Nanobody mutants against a universal stress protein

The target was a universal stress protein from Pseudomonadota: MADKKPDSPSHEPPRGPILVPVDFSAHSEAALLLASDFADGLGCKLAVLHVVHDPQNMPGYYARMAGKKTLTRMADIAGEMLDEFMAKVQKRHPERHALHKAEVLLVKGIPVTRILQVVEKEKASMVVMGSKGATGLRHLLLGSVAEQVLGLAKLPVTIVKEQPKY

The starting binder was this nanobody, numbered sequentially along the chain: QVQLQESGGGLVQAGGSLRLSCAASGRPLIFLTTGWYRQAPGKERELVATISRLGDTNYADSVRGRFTIARDNAKNTVYLQMNSLNPEDTAVYYCNAKAFYKLEGERPEYWGQGTQVTVSS

All structures and binding changes described here were predicted by computation, not observed in experiments.

The first mutant combined E104I and R107K in the binder's CDR3. Binder E104 had hydrogen-bonded to the backbone of target L106 and K108, packed against V107 and formed a salt bridge with R114, while binder R107 had paired with target E103. Predicted affinity turned out far lower, and the starting design remained the baseline. No reliable binding pose emerged. Isoleucine cannot form a salt bridge, whereas lysine keeps arginine's charge, so E104I was the likelier cause, though the two were not separated.

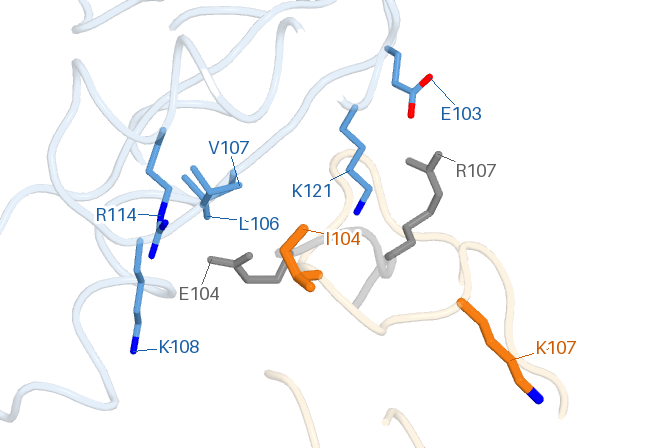
E104I and R107K near target E103, L106, K108 and R114, with old side chains in gray, new ones in orange and target residues in blue. These views use one predicted model apiece and draw its polar contacts as dashes; the text counts only contacts that most of the models share.

L54G removed a CDR2 side chain that had only grazed target Q90 and H100. Modelled binding was preserved, and the baseline kept L54. The glycine made no lasting contact, and binder Y101 gained a backbone hydrogen bond to target D83. The leucine seemed to contribute little at this stage.

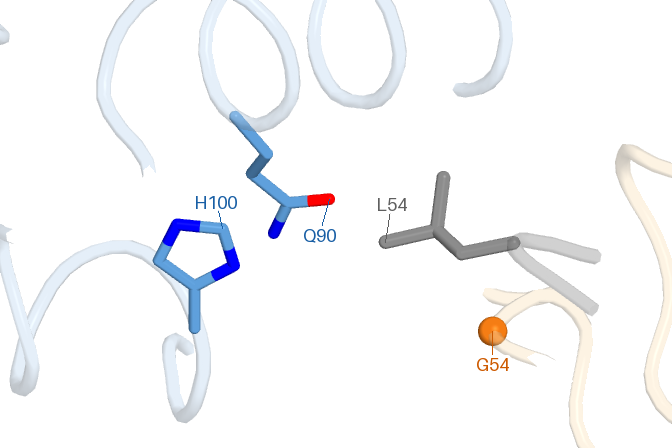
L54G beside target Q90 and H100.

Next came R53N in CDR2 with A99S in CDR3. Binder R53 had rested on target A87 and hydrogen-bonded to Q90, while binder A99 had no stable contact. With both in place, the binder was predicted to outbind the baseline, and it became the new one. N53 kept the bond to target Q90, and the S99 hydroxyl was placed to hydrogen-bond with target D83. Binder F100 gained a backbone bond to D83 and packing on A87, and binder L54 reached target K91, although contacts from F100 to target V104 and from K102 to target L105 were lost. The two small polar residues may have seated the loops better on the target helix.

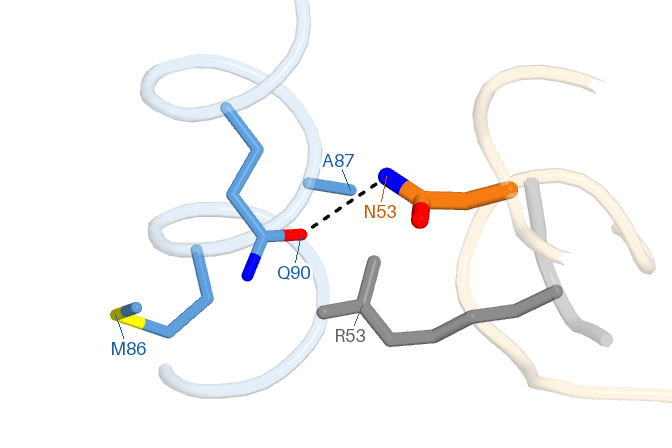
R53N with target M86, A87 and Q90.

F100P changed a CDR3 residue that had packed on target D83 and A87 and bonded to D83 through its backbone. The model flagged it as much looser than the baseline, and it was dropped. Proline kept only the packing on D83, and binder N53, L54 and S99 lost their contacts with target Q90, K91 and D83, respectively. Proline has no backbone NH to donate and restricts loop shape, which probably unsettled the neighboring contacts too.

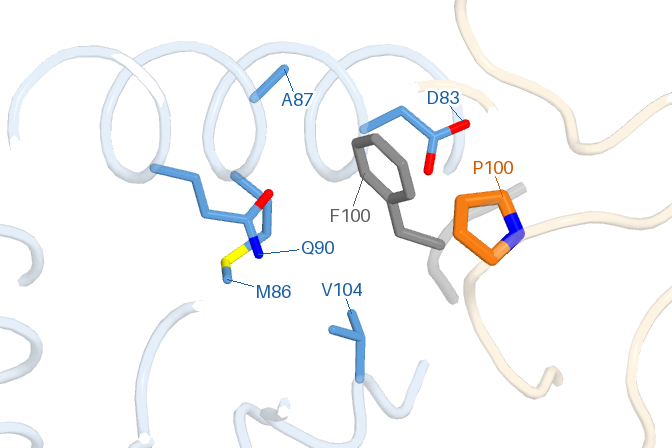
F100P among target D83, M86, A87, Q90 and V104.

F100Y was then paired with Y101K. Binder F100 lay on the target helix at D83 and A87, and binder Y101 bridged helix and strand, touching target G79, L82, D83, V104 and L106. The computed verdict was greatly reduced binding, leaving the baseline unchanged. The complex could not be modelled with confidence. A charged lysine likely suited that mostly nonpolar patch poorly, although the added hydroxyl at position 100 may also have mattered.

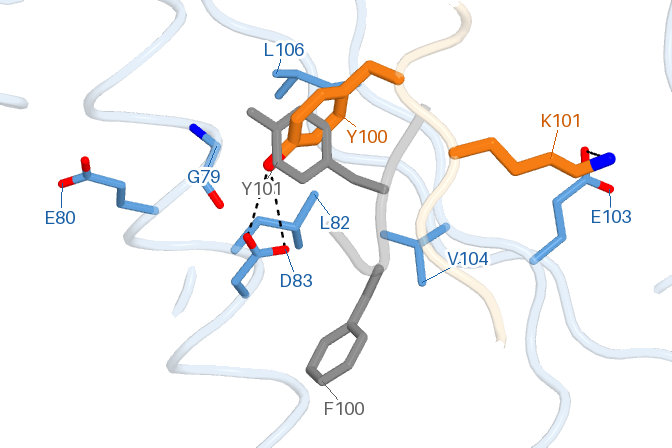
F100Y and Y101K with target G79, L82, D83, V104 and L106.

Another mutant joined I30M in CDR1 to E104V. Binder I30 had brushed target A87, and binder E104 had engaged target L106, V107, K108 and R114. Affinity came out far lower in the prediction, and neither mutation was kept. M30 was just as peripheral, while the valine had no steady partner. New contacts from binder N53 to the target A87 backbone and from binder F100 to target M86 did not compensate. This again suggested, without isolating it, a cost for making position 104 hydrophobic.

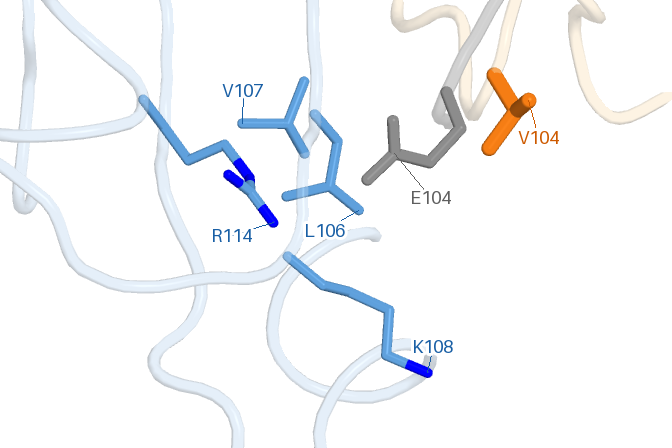
E104V beside target L106, V107, K108 and R114.

L103R replaced a CDR3 leucine that had packed only on target L106. Predicted binding was enhanced, and this mutant became the baseline. The arginine still lay against L106 but also reached target A75, packing on it and bonding to its backbone, and formed a salt bridge with target D76. Binder Y101 gained a backbone bond to target D83. Arginine's long stem probably stood in for leucine while its charged tip found an acidic partner. Binder E104 lost its contacts with target L106, V107 and K108, so those were evidently dispensable here.

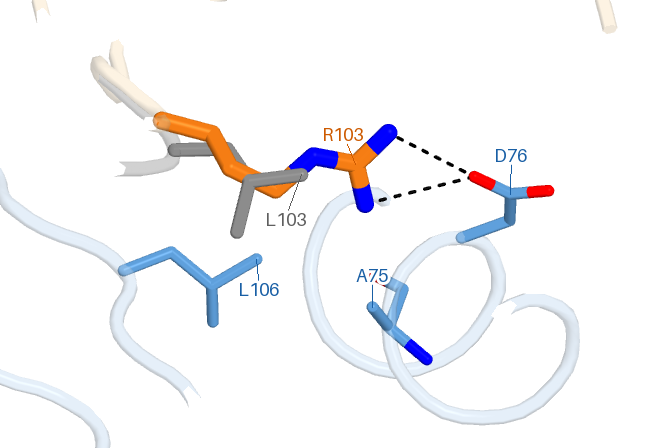
L103R with target A75, D76 and L106.

F31Q in CDR1 was tried with N53I. Binder F31 had covered target E84, A87 and K88, and binder N53 had hydrogen-bonded to Q90. With these mutations, the binder appeared in the model to underperform the baseline, which stayed. Q31 no longer reached K88, and I53 packed on A87 and Q90 without a hydrogen bond. Binder Y101 lost its backbone bond to target D83, while F100 picked up target M86. Losing either the aromatic surface or the polar bond could have explained the decline.

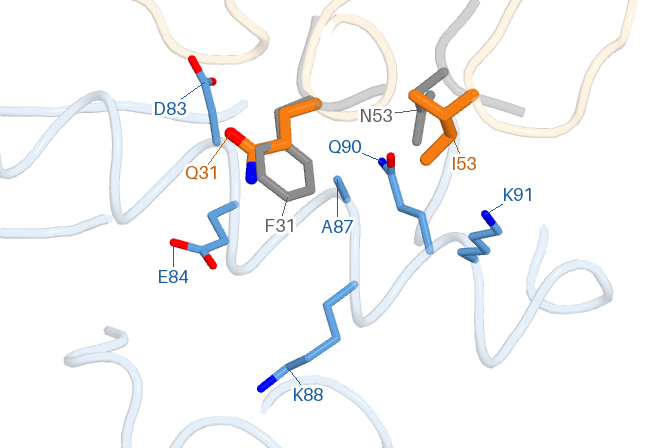
F31Q and N53I along target E84, A87, K88 and Q90.

S99Y and F100K altered adjacent binder residues that had both hydrogen-bonded to target D83, with F100 also packing on D83 and A87. The pair was flagged as probably far looser than the baseline and was discarded. No dependable pose was found. Tyrosine may have been too bulky for the serine's place, and lysine brought charge to a packing position.

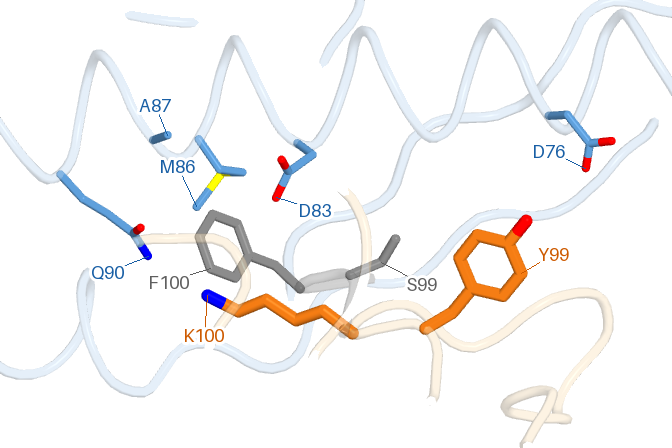
S99Y and F100K near target D83, M86 and A87.

K102Y came with the reversion R103L. Binder K102 had formed a salt bridge with target E103 and backbone hydrogen bonds with the strand residues V104 and L106, while binder R103 had contacted target A75, D76 and L106. The predicted verdict was sharply reduced binding, so the baseline stood. Y102 kept the strand pairing, but the leucine touched only L106, and both salt bridges disappeared, as did binder Y101's backbone bond to target D83. Backbone pairing apparently could not make up for the missing charges.

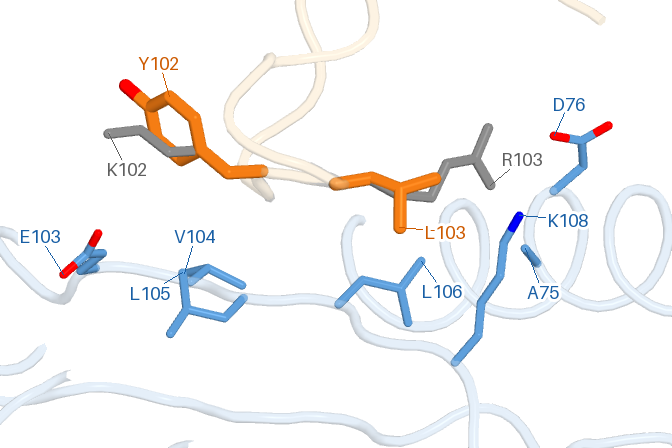
K102Y and R103L with target D76, E103, V104 and L106.

S99N changed only the binder serine that had hydrogen-bonded to target D83. Computed affinity turned out far lower, and S99 was retained. The model gave no convincing pose. Asparagine can also donate hydrogen bonds, so size or geometry was the likelier problem, consistent with alanine and serine both having fitted here.

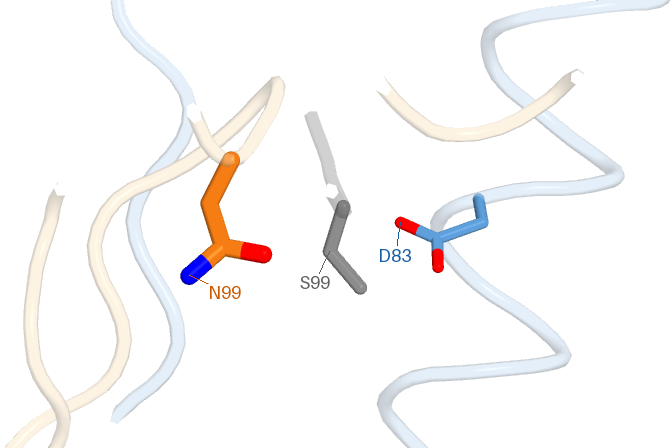
S99N next to target D83.

F31Y was combined with Y101P. Binder F31 had packed on target E84, A87 and K88, while binder Y101 had filled the patch between helix and strand and bonded to target D83 through its backbone. Modelled binding was greatly diminished, and the baseline was kept. The pose was uncertain. Proline removed both a ring and a backbone NH, making it a stronger suspect than the extra hydroxyl at position 31.

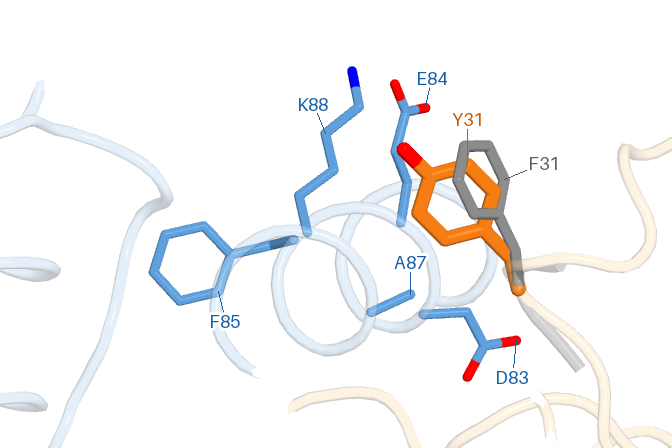
F31Y, laid onto the baseline's pose, near target D83, E84, A87 and K88.

F100Y returned, this time with Y101R. The original binder rings had covered target D83 and A87, and target G79, L82, D83, V104 and L106, respectively. The mutant was predicted to fall far short of the baseline and was set aside. It had no trustworthy pose. As with lysine, a charge at position 101 probably suited the nonpolar patch badly, but both mutants carried F100Y, so the blame could not be assigned.

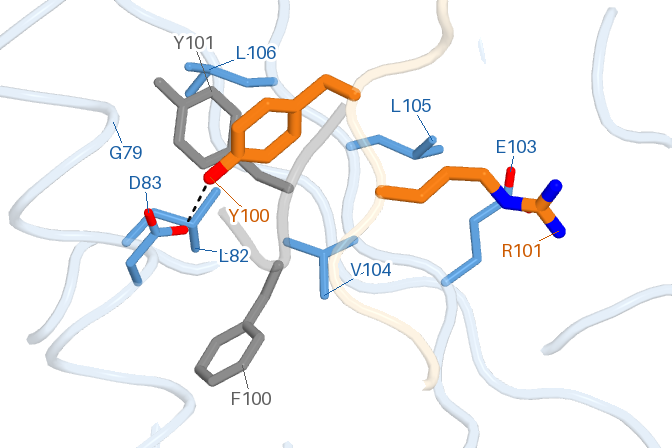
F100Y and Y101R with target G79, L82, D83, V104 and L106.

L32D changed a CDR1 leucine that had made only glancing contact with target D83. It was flagged as likely much looser than the baseline, so L32 stayed. No pose could be assigned with confidence. So slight a contact did not explain the drop, but the new carboxylate may have repelled D83 or disturbed the binder's own loop packing.

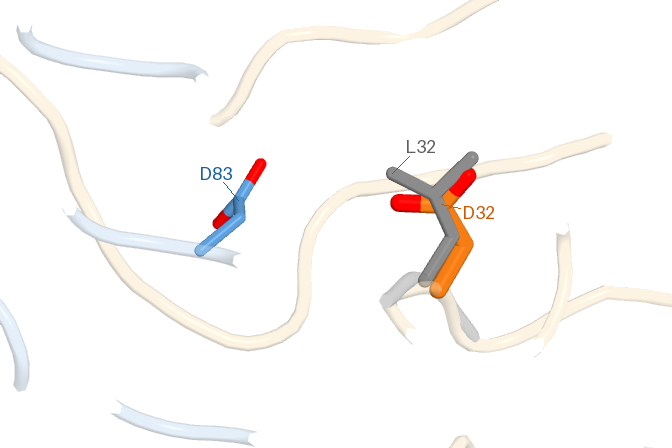
L32D, laid onto the baseline's pose, beside target D83.

F100M replaced the binder ring that had packed on target D83 and A87 and whose backbone had bonded to D83. The verdict from the model was improved binding, and the mutant became the baseline. Methionine kept those contacts and added target M86, while binder F31 gained packing on target D83 and binder L54 on target Q90. A flexible, unbranched hydrophobic chain probably followed the helix surface better than a rigid ring.

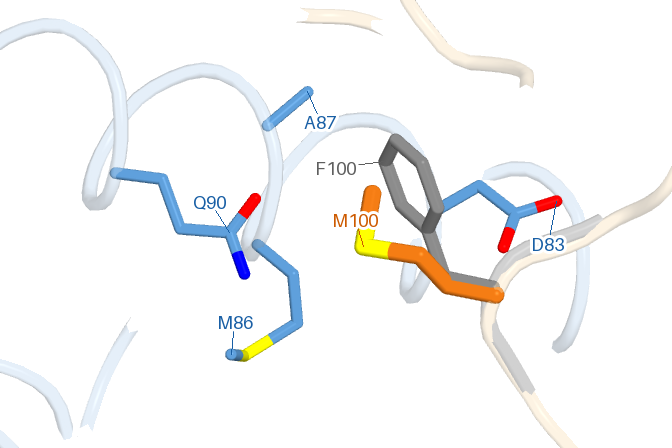
F100M against target D83, M86, A87 and Q90.

R27Y altered a CDR1 arginine that had packed on target E80 and formed a salt bridge with D83. Predicted affinity was essentially unchanged, and the baseline kept R27. Tyrosine still packed on E80 and hydrogen-bonded to the backbone of target E80 and E84, while binder M100 lost contact with target A87. The new bonds may have roughly offset the losses.

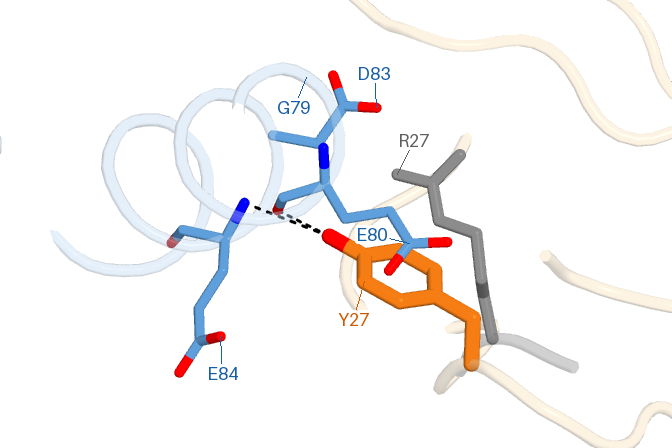
R27Y with target E80, D83 and E84.

N53R restored the original residue where binder N53 had packed on target A87 and hydrogen-bonded to Q90. Computed binding was diminished, and N53 was kept. Arginine held the Q90 bond but not the A87 packing, and binder L54 and M100 lost contact with target H100 and A87, respectively. The longer side chain probably hindered a close fit, suggesting that R53N had contributed to the earlier gain.

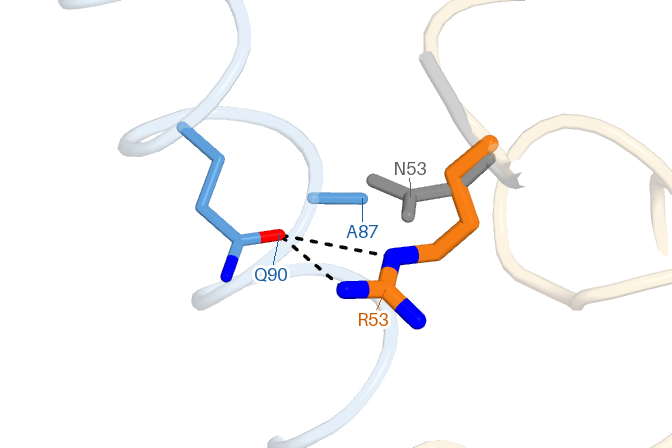
N53R beside target A87 and Q90.

L54F was paired with the reversion M100F. Binder L54 had by now packed on target Q90, K91 and H100, and binder M100 on target D83, M86 and A87. With both in place, the binder was predicted to underperform the baseline by a wide margin, and both were rejected. F54 touched only target H100, F100 lost target M86, and binder F31 came off target D83. The reversion likely gave back the earlier gain, and the ring at position 54 may have added to the loss.

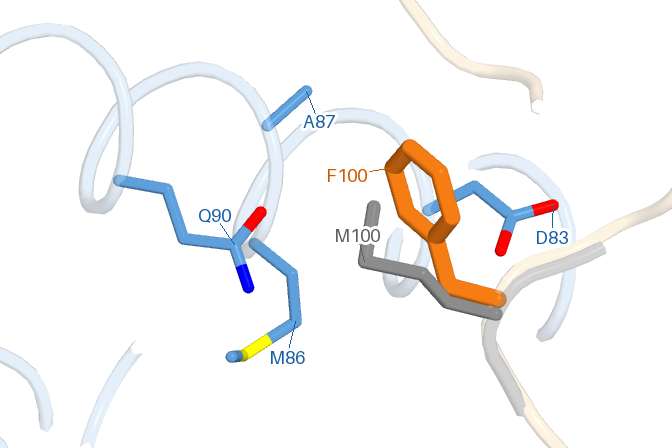
M100F with target D83, M86, A87 and Q90.

The best design carried R53N, A99S, F100M and L103R. It had a confidently modelled interface and was predicted to bind far better than the starting nanobody.

Its sequence was: QVQLQESGGGLVQAGGSLRLSCAASGRPLIFLTTGWYRQAPGKERELVATISNLGDTNYADSVRGRFTIARDNAKNTVYLQMNSLNPEDTAVYYCNAKSMYKREGERPEYWGQGTQVTVSS

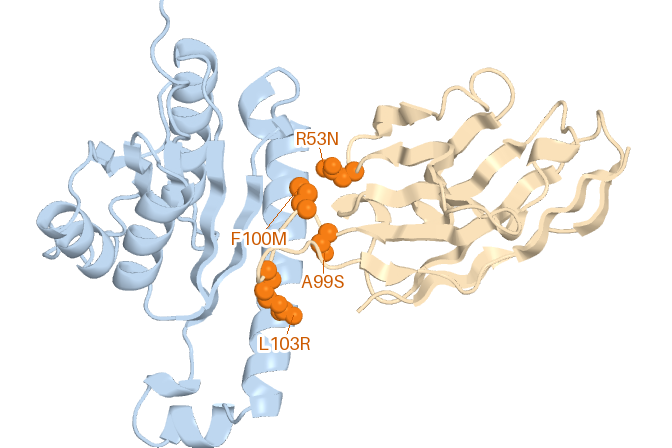
The whole final complex, with the target in pale blue, the binder in pale orange and the side chains that differ from the start as orange spheres.

The predictions favored a binder whose CDR3 spanned the target helix around D83 and the strand from E103 to L106. On the binder, that meant a small serine at 99 bonding to target D83, and a flexible hydrophobic residue at 100 lying on M86 and A87 with its backbone free to bond to D83. Tyrosine at 101 covered target G79, L82, V104 and L106, and positive residues at 102 and 103 met target E103 and D76, with the backbone of 102 pairing along the strand. In support, the model favored a compact polar residue at binder position 53 for target Q90, and retained F31 and L54 as packing on the helical surface. Position 27 accepted arginine or tyrosine.

The predictions argued against a larger residue at binder position 99, proline at 100, aspartate at 32 and arginine at 53. On the weaker evidence of double mutants, they also disfavored positive charge or proline at 101, hydrophobic replacements at 104, and losing both positive charges at 102 and 103.